Mutating a nanobody against a bacterial four helix bundle protein

The target is a four helix bundle protein from bacteria, and the sequence used here may be just one domain of it.

Target sequence: MKEDMKERTFQFATRIVKLCRVLDDTPGAARTLAKQLLRSGTSIGANVEEGQGSQSKADFVSKYSIACKEARETHYWLRLLVASELMTESRLSELIDESNQLIAILTTIIKKTKEGMK

Starting nanobody (VHH): QVQLQESGGGLVQAGGSLRLSCAASGSTSDIVRMGWYRQAPGKLRELVAAIFGPGVTVYADSVKGRFTISRDNAKNTVYLQMNSLKAEDTAVYYCNAQTLRAGDYAKYWGQGTQVTVSS

Modelled complex:
Amino acid sequence: MKEDMKERTFQFATRIVKLCRVLDDTPGAARTLAKQLLRSGTSIGANVEEGQGSQSKADFVSKYSIACKEARETHYWLRLLVASELMTESRLSELIDESNQLIAILTTIIKKTKEGMK
Amino acid sequence: QVQLQESGGGLVQAGGSLRLSCAASGSTSDIVRMGWYRQAPGKLRELVAAIFGPGVTVYADSVKGRFTISRDNAKNTVYLQMNSLKAEDTAVYYCNAQTLRAGDYAKYWGQGTQVTVSS
């Protein structure tokens, strides 16, 4: 996997921001969920950025583990939007799939980095 | 691109009813939310009601129980049934559509229709 994780997670964050604009314009549950989704969805890339600037494998693993946690949370919020009928699955399928791919990629990177720490 | 055409505004006595219509044309399959906003002179534009693609509706507190948003998907038209109208409902009412396609977000507005509630 030789993808630019900084760029990939940045592009994911921009898509999350655009989705949240639809939800934030409506008070109540939609706006509340938008705030949660925005925080978690943009934090993935923020932690990848910090991890790639780290000087130790332990700090890198720590930052990427946070990014992975945020990706799992983002995956949950996206599924909740579909289940609550605020968005259709067809509208969110690409974002849901990308969040799932980010979880898998981050998990693999963390595992390989931990193996190299022996 | 989405175009929106409002109709149904006018003058009505307090306690009366009106039904607003908004027909959408163009790239209507990209619409993820439609809604009605209103703006009275000297006030900010405010959300009145919205309907999301799957059918969930949301209302401003000031209109709950009196207004109903509904949709006819075959005609790409949303309606705002306004009952028990009050003087404070007097405003220009704007139809709004929000689209989301491949991560691109856009917002579209109708020209507005005047609703005037007389006492």

The site on the target has two parts: a helix and loop running from R15 to A30, and a helix, loop and helix running from S84 to L95. Hydrophobic residues (L19, V22, L86, M87, L95) lie among charged ones (K18, R21, D25, E85, R91). Both chains are numbered sequentially, so binder positions follow no antibody scheme. Every structure and binding effect described here is computed, not measured.

With R33S in place in CDR1, the binder is predicted to fall far below the starting design. The original arginine rests against target V22, forms a salt bridge with D25, and hydrogen bonds to T26 and the D25 backbone. The serine variant has no reliably modelled complex, probably because a short, neutral side chain offers neither the reach nor the charge for these interactions.

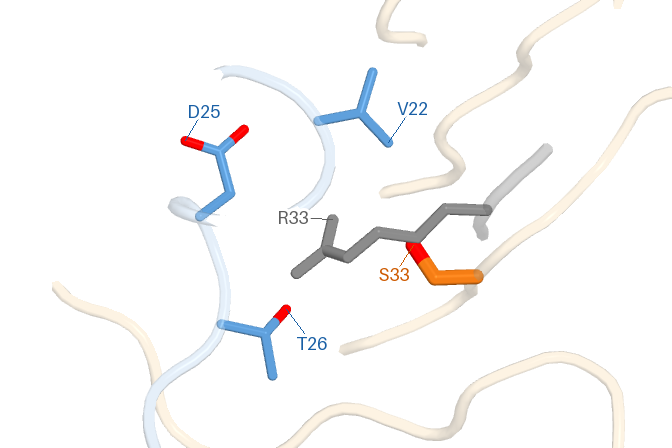
R33S beside target V22, D25 and T26, with the old side chain in gray, the new one in orange and target residues in blue. The close-ups each come from a single predicted structure, whose polar contacts are dashed; some don't hold up in repeat predictions, and the text doesn't count them.

Introducing G53S into CDR2 increases the binder's predicted affinity. The glycine has no consistent contact with the target, and the serine only grazes target T88. So light a touch hardly explains the gain, though replacing a flexible glycine may also steady the loop. G53S is carried forward.

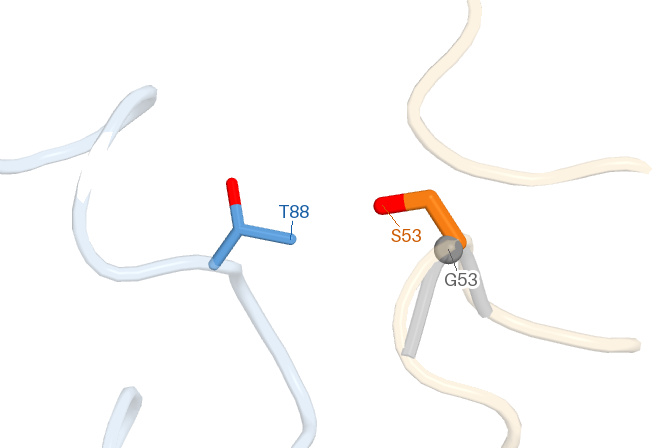
G53S beside target T88.

The P54D variant's affinity is estimated to be far lower than that of the best design so far. This CDR2 proline sits against the target loop of E85, L86, M87 and T88, whereas the aspartate variant cannot be placed with confidence. Losing the rigid, nonpolar ring and bringing a negative charge near target E85 could both contribute.

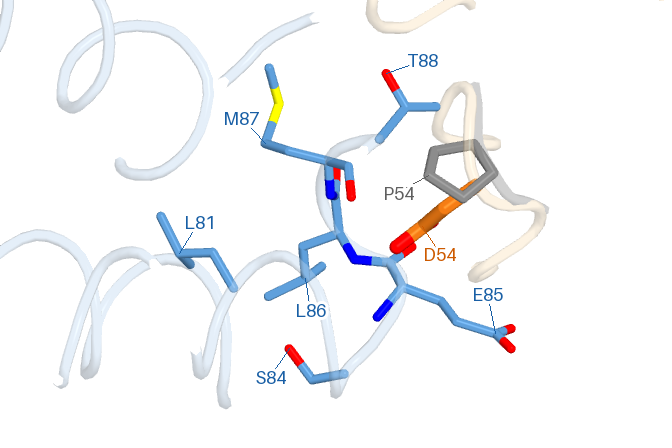
P54D laid onto the earlier design's pose, with target E85, L86, M87 and T88.

With R33V in place, the binder underperforms the best design so far by a wide predicted margin. Valine could in principle offer nonpolar contact to target V22, but its side chain cannot replace the arginine's bonds to D25 and T26, and no dependable binding mode emerges. Together with serine, this suggests that a small residue is insufficient here, whether polar or hydrophobic.

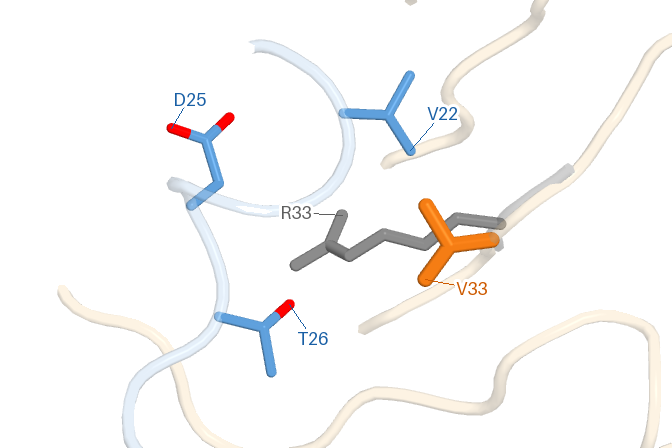
R33V with target V22, D25 and T26.

Introducing V58T into CDR2 decreases the computed affinity. Threonine lies against target T26 just as valine does, but binder framework residue L47 loses a contact with target P27. The two side chains are nearly the same shape, so the cost may come from putting a hydroxyl where a methyl group fits better.

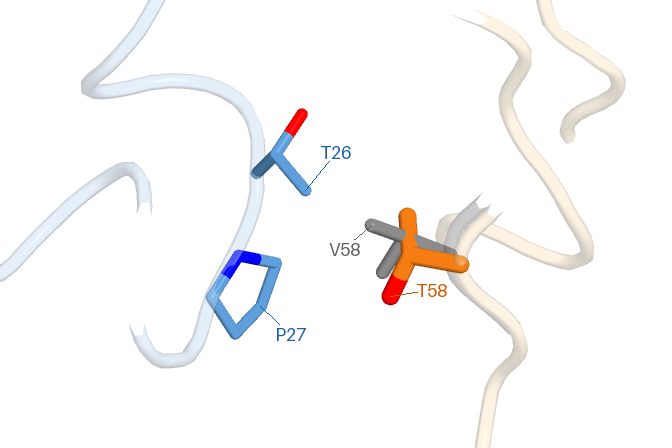
V58T next to target T26 and P27.

The F52V variant's affinity is estimated to be far below that of the best design so far. The CDR2 phenylalanine touches target T26 and L86, bridging the two parts of the site. With valine, the binder's placement becomes uncertain, and the likely reason is that the smaller side chain cannot fill that space.

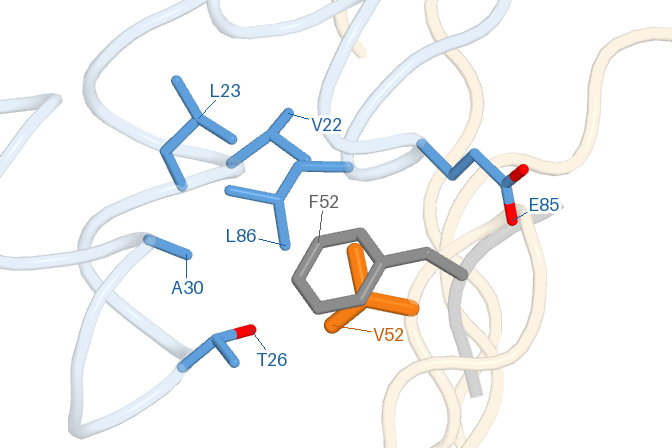
F52V among target L23, T26, A30 and L86.

With Y105F in place in CDR3, the binder is predicted to underperform the best design so far. Tyrosine lies along target K18, R21 and V22. Phenylalanine keeps R21 and V22 but loses K18, and binder R33 also loses touch with target V22. The hydroxyl has no modelled hydrogen bond to the target, so it may instead extend the ring's surface or help position it.

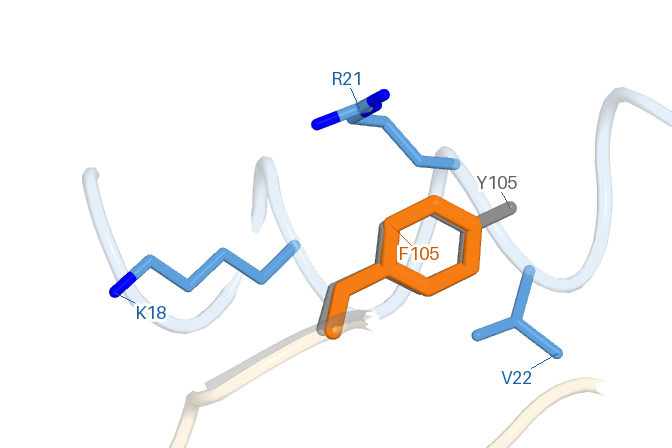
Y105F alongside target K18, R21 and V22.

Introducing L100F into CDR3 raises the predicted affinity. Leucine contacts target K18 and L19 and hydrogen bonds through its backbone to R91. Phenylalanine keeps all of this and also presses against target R91 and L95, suggesting that the larger ring fills this mostly nonpolar patch more completely.

The surroundings shift too. Binder D30 gains a salt bridge with target R91, although binder R101 brings its own positive charge near that arginine. Binder R33 loses its hydrogen bond to the target D25 backbone, binder G103 its backbone bond to target K18, and binder L47 its contact with target P27. L100F is carried forward with G53S.

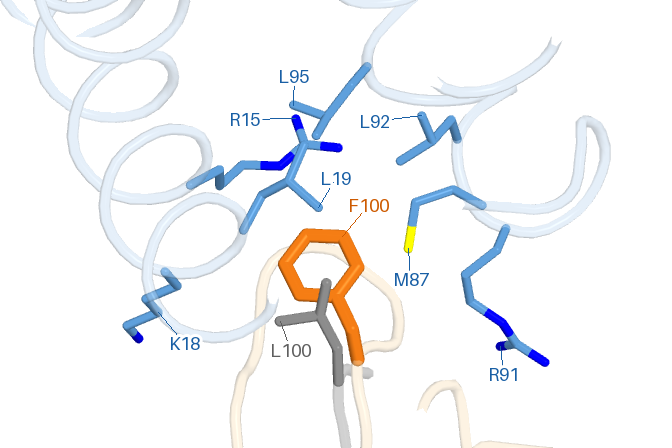
L100F among target K18, L19, R91 and L95.

The P54L variant's affinity is estimated to be lower than that of the best design so far. Leucine still meets target E85 and T88 but misses L86 and M87, the hydrophobic middle of the loop that proline covers. Elsewhere, binder V58 gains target P27, binder F100 trades packing against target R91 for V22 and M87, and binder K107 loses its salt bridge with target D25. Since aspartate and leucine both fall short, proline's shape and rigidity seem to matter beyond its being nonpolar.

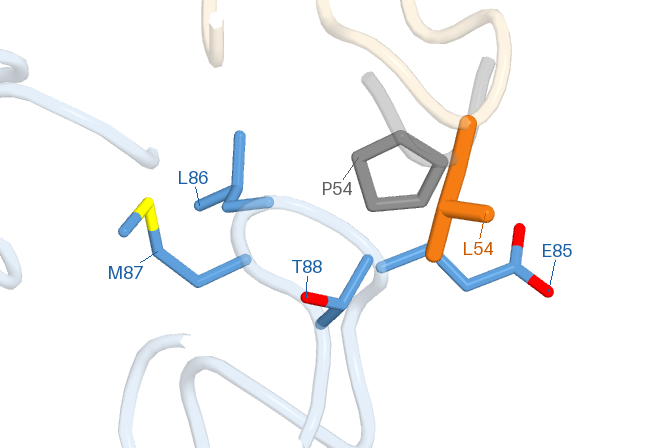
P54L beside target E85, L86, M87 and T88.

With F100Q in place, the binder is predicted to do far worse than the best design so far. The phenylalanine ring is seated against target K18, L19, R91 and L95, while the glutamine variant has no trustworthy bound arrangement. A polar amide is probably a poor partner for leucines and for the hydrocarbon stems of lysine and arginine.

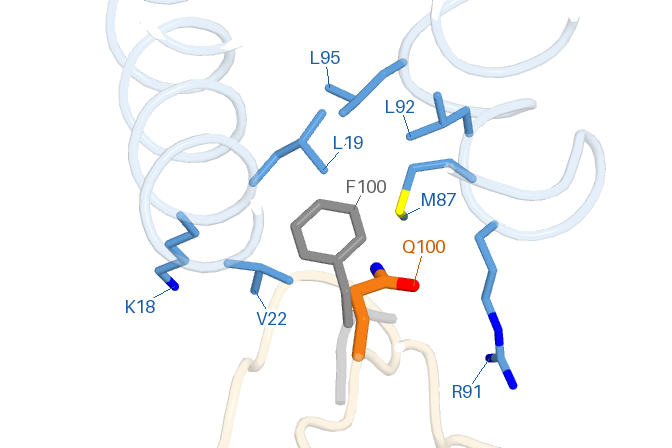
F100Q with target K18, L19, R91 and L95.

Introducing F52D sharply decreases the expected affinity. The aromatic ring that spans target T26 and L86 is gone, and the position of the binder is left unresolved. Aspartate, like valine, is much smaller than phenylalanine, and burying its charge would presumably add a further cost.

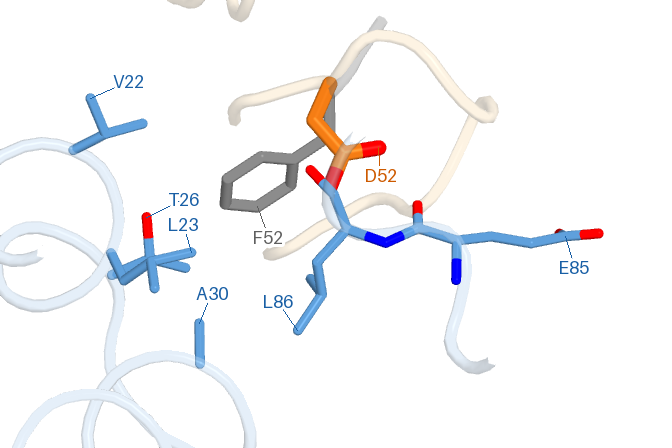
F52D laid onto the earlier design's pose, with target L23, T26, A30 and L86.

The F100R variant's affinity is estimated to be far lower than that of the best design so far. Its modelled complex is too uncertain to read contacts from. Arginine is large, but it replaces a hydrophobic ring near target L19 and L95 with a positive charge that target K18 and R91 would be expected to repel.

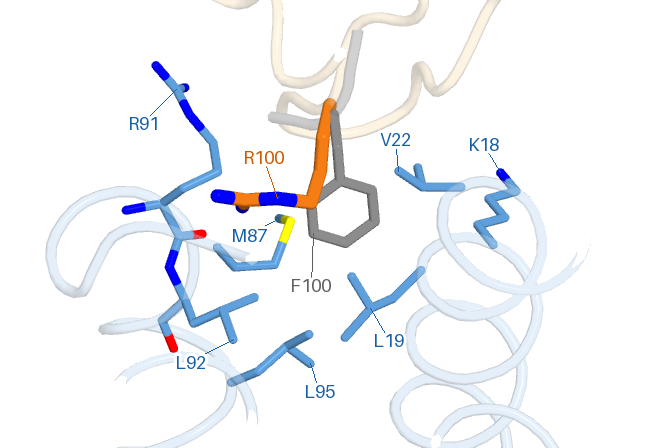
F100R laid onto the earlier design's pose, with target K18, L19, R91 and L95.

With D30Y in place in CDR1, the binder is predicted to trail the best design so far. Tyrosine leans on target R91 but gives up the aspartate's salt bridge. Binder F100 also loses both its packing and its backbone hydrogen bond with that arginine. Binder R101 no longer crowds it with like charge, which apparently does not compensate. The aspartate may hold target R91 where CDR3 can engage it.

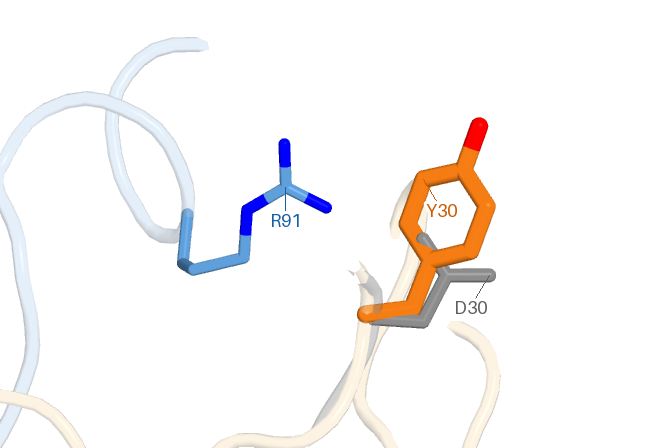
D30Y next to target R91.

Introducing F100N greatly reduces the computed affinity. The ring's contacts with target K18, L19, R91 and L95 give way to a complex with no well-defined geometry. Asparagine is both small and polar, and it joins glutamine and arginine in suggesting that this position needs hydrophobic bulk.

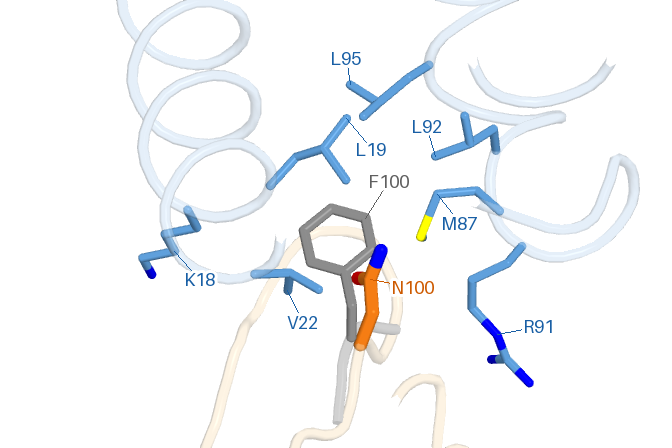
F100N laid onto the earlier design's pose, with target K18, L19, R91 and L95.

The Q98K variant's affinity is estimated to be higher than that of the best design so far. This CDR3 glutamine makes a hydrogen bond to target D25. Lysine forms a salt bridge there instead, lies against target V22, and hydrogen bonds to the backbone of R21 and V22. These residues are near the end of a target helix, where exposed carbonyl oxygens and the nearby aspartate plausibly suit a positive charge. Binder K107 loses its own salt bridge with target D25, while binder V58 and F100 gain contact with target P27 and V22, respectively. Q98K is carried forward with G53S and L100F.

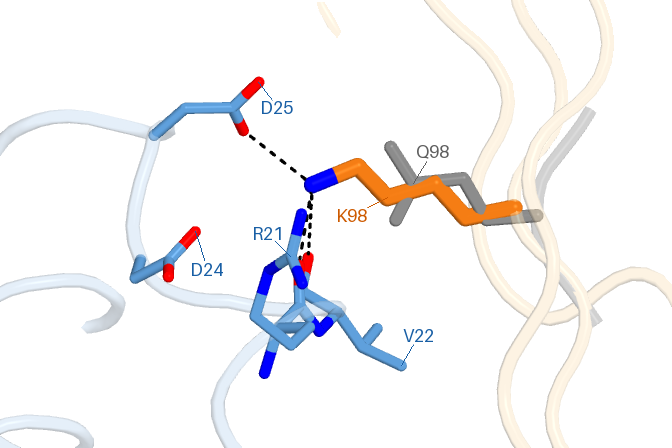
Q98K beside target R21, V22, D24 and D25.

With F100W in place, the binder is predicted to underperform the best design so far. Tryptophan keeps the contacts with target K18, L19 and L95 and the backbone hydrogen bond to R91. It adds packing against target M87 and R91 and a hydrogen bond to the R91 backbone, but loses V22. The contacts alone do not explain the decline, though the larger ring may fit less comfortably.

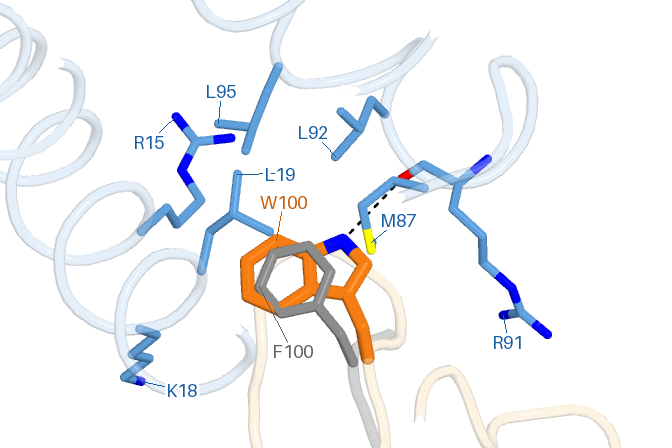
F100W among target K18, L19, M87, R91 and L95.

Introducing F52V, now into a binder that also carries L100F+Q98K, again causes a large drop in predicted affinity. In this background the phenylalanine nestles against target L23, T26, A30 and L86, and the valine variant once more has no reliable placement. The gains in CDR3 do not appear to make this ring dispensable.

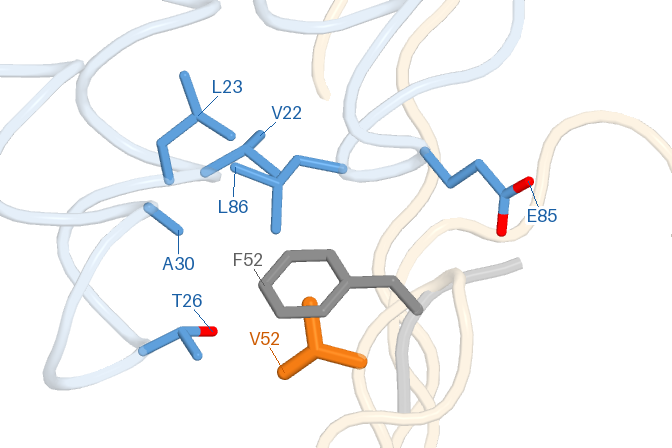
F52V with target L23, T26, A30 and L86.

The D104E variant's affinity is estimated to be close to that of the best design so far. Either acid at this CDR3 position forms a salt bridge with target K18, and the longer glutamate also rests against the lysine. The pairing seems tolerant of the extra length, and the binder keeps D104.

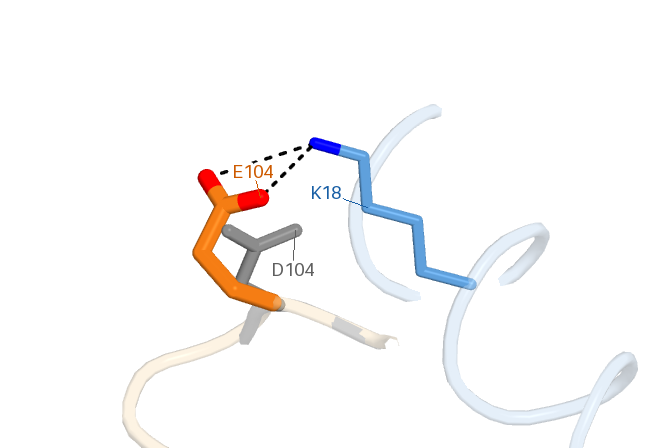
D104E next to target K18.

The best design overall is G53S+Q98K+L100F. It is predicted to bind far better than the starting design, and its interface is modelled with confidence.

Final sequence: QVQLQESGGGLVQAGGSLRLSCAASGSTSDIVRMGWYRQAPGKLRELVAAIFSPGVTVYADSVKGRFTISRDNAKNTVYLQMNSLKAEDTAVYYCNAKTFRAGDYAKYWGQGTQVTVSS

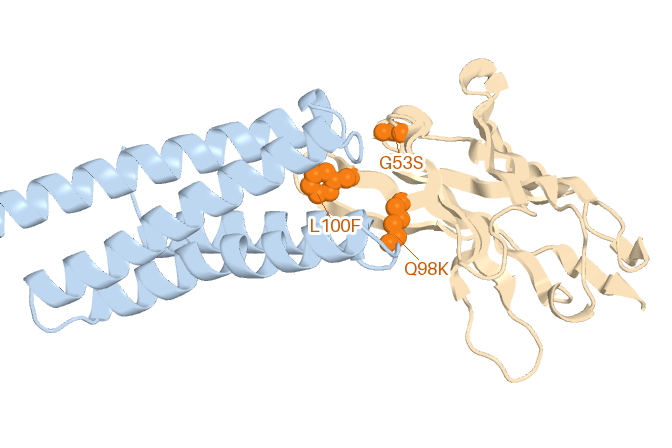
The whole final complex, with the target in pale blue, the binder in pale orange and the side chains that differ from the start as orange spheres.

Against this target, the predictions favor phenylalanine at binder positions 52 and 100, the first lying between target T26 and L86, the second on the patch around target L19, V22 and L95. They favor long, positive side chains near target D25, supplied by binder R33 and K98, and an acidic residue at binder position 30 facing target R91. At binder position 104, either acid pairs with target K18. Elsewhere in the binder, the preferences are proline at 54, serine over glycine at 53, valine over threonine at 58, and tyrosine over phenylalanine at 105.

The largest predicted penalties come from shrinking binder R33 or F52, placing aspartate at 54, or putting a polar or charged side chain at 100. Extra bulk is no guarantee either, since leucine at 54, tyrosine at 30 and tryptophan at 100 all touch the target yet lower the predicted affinity.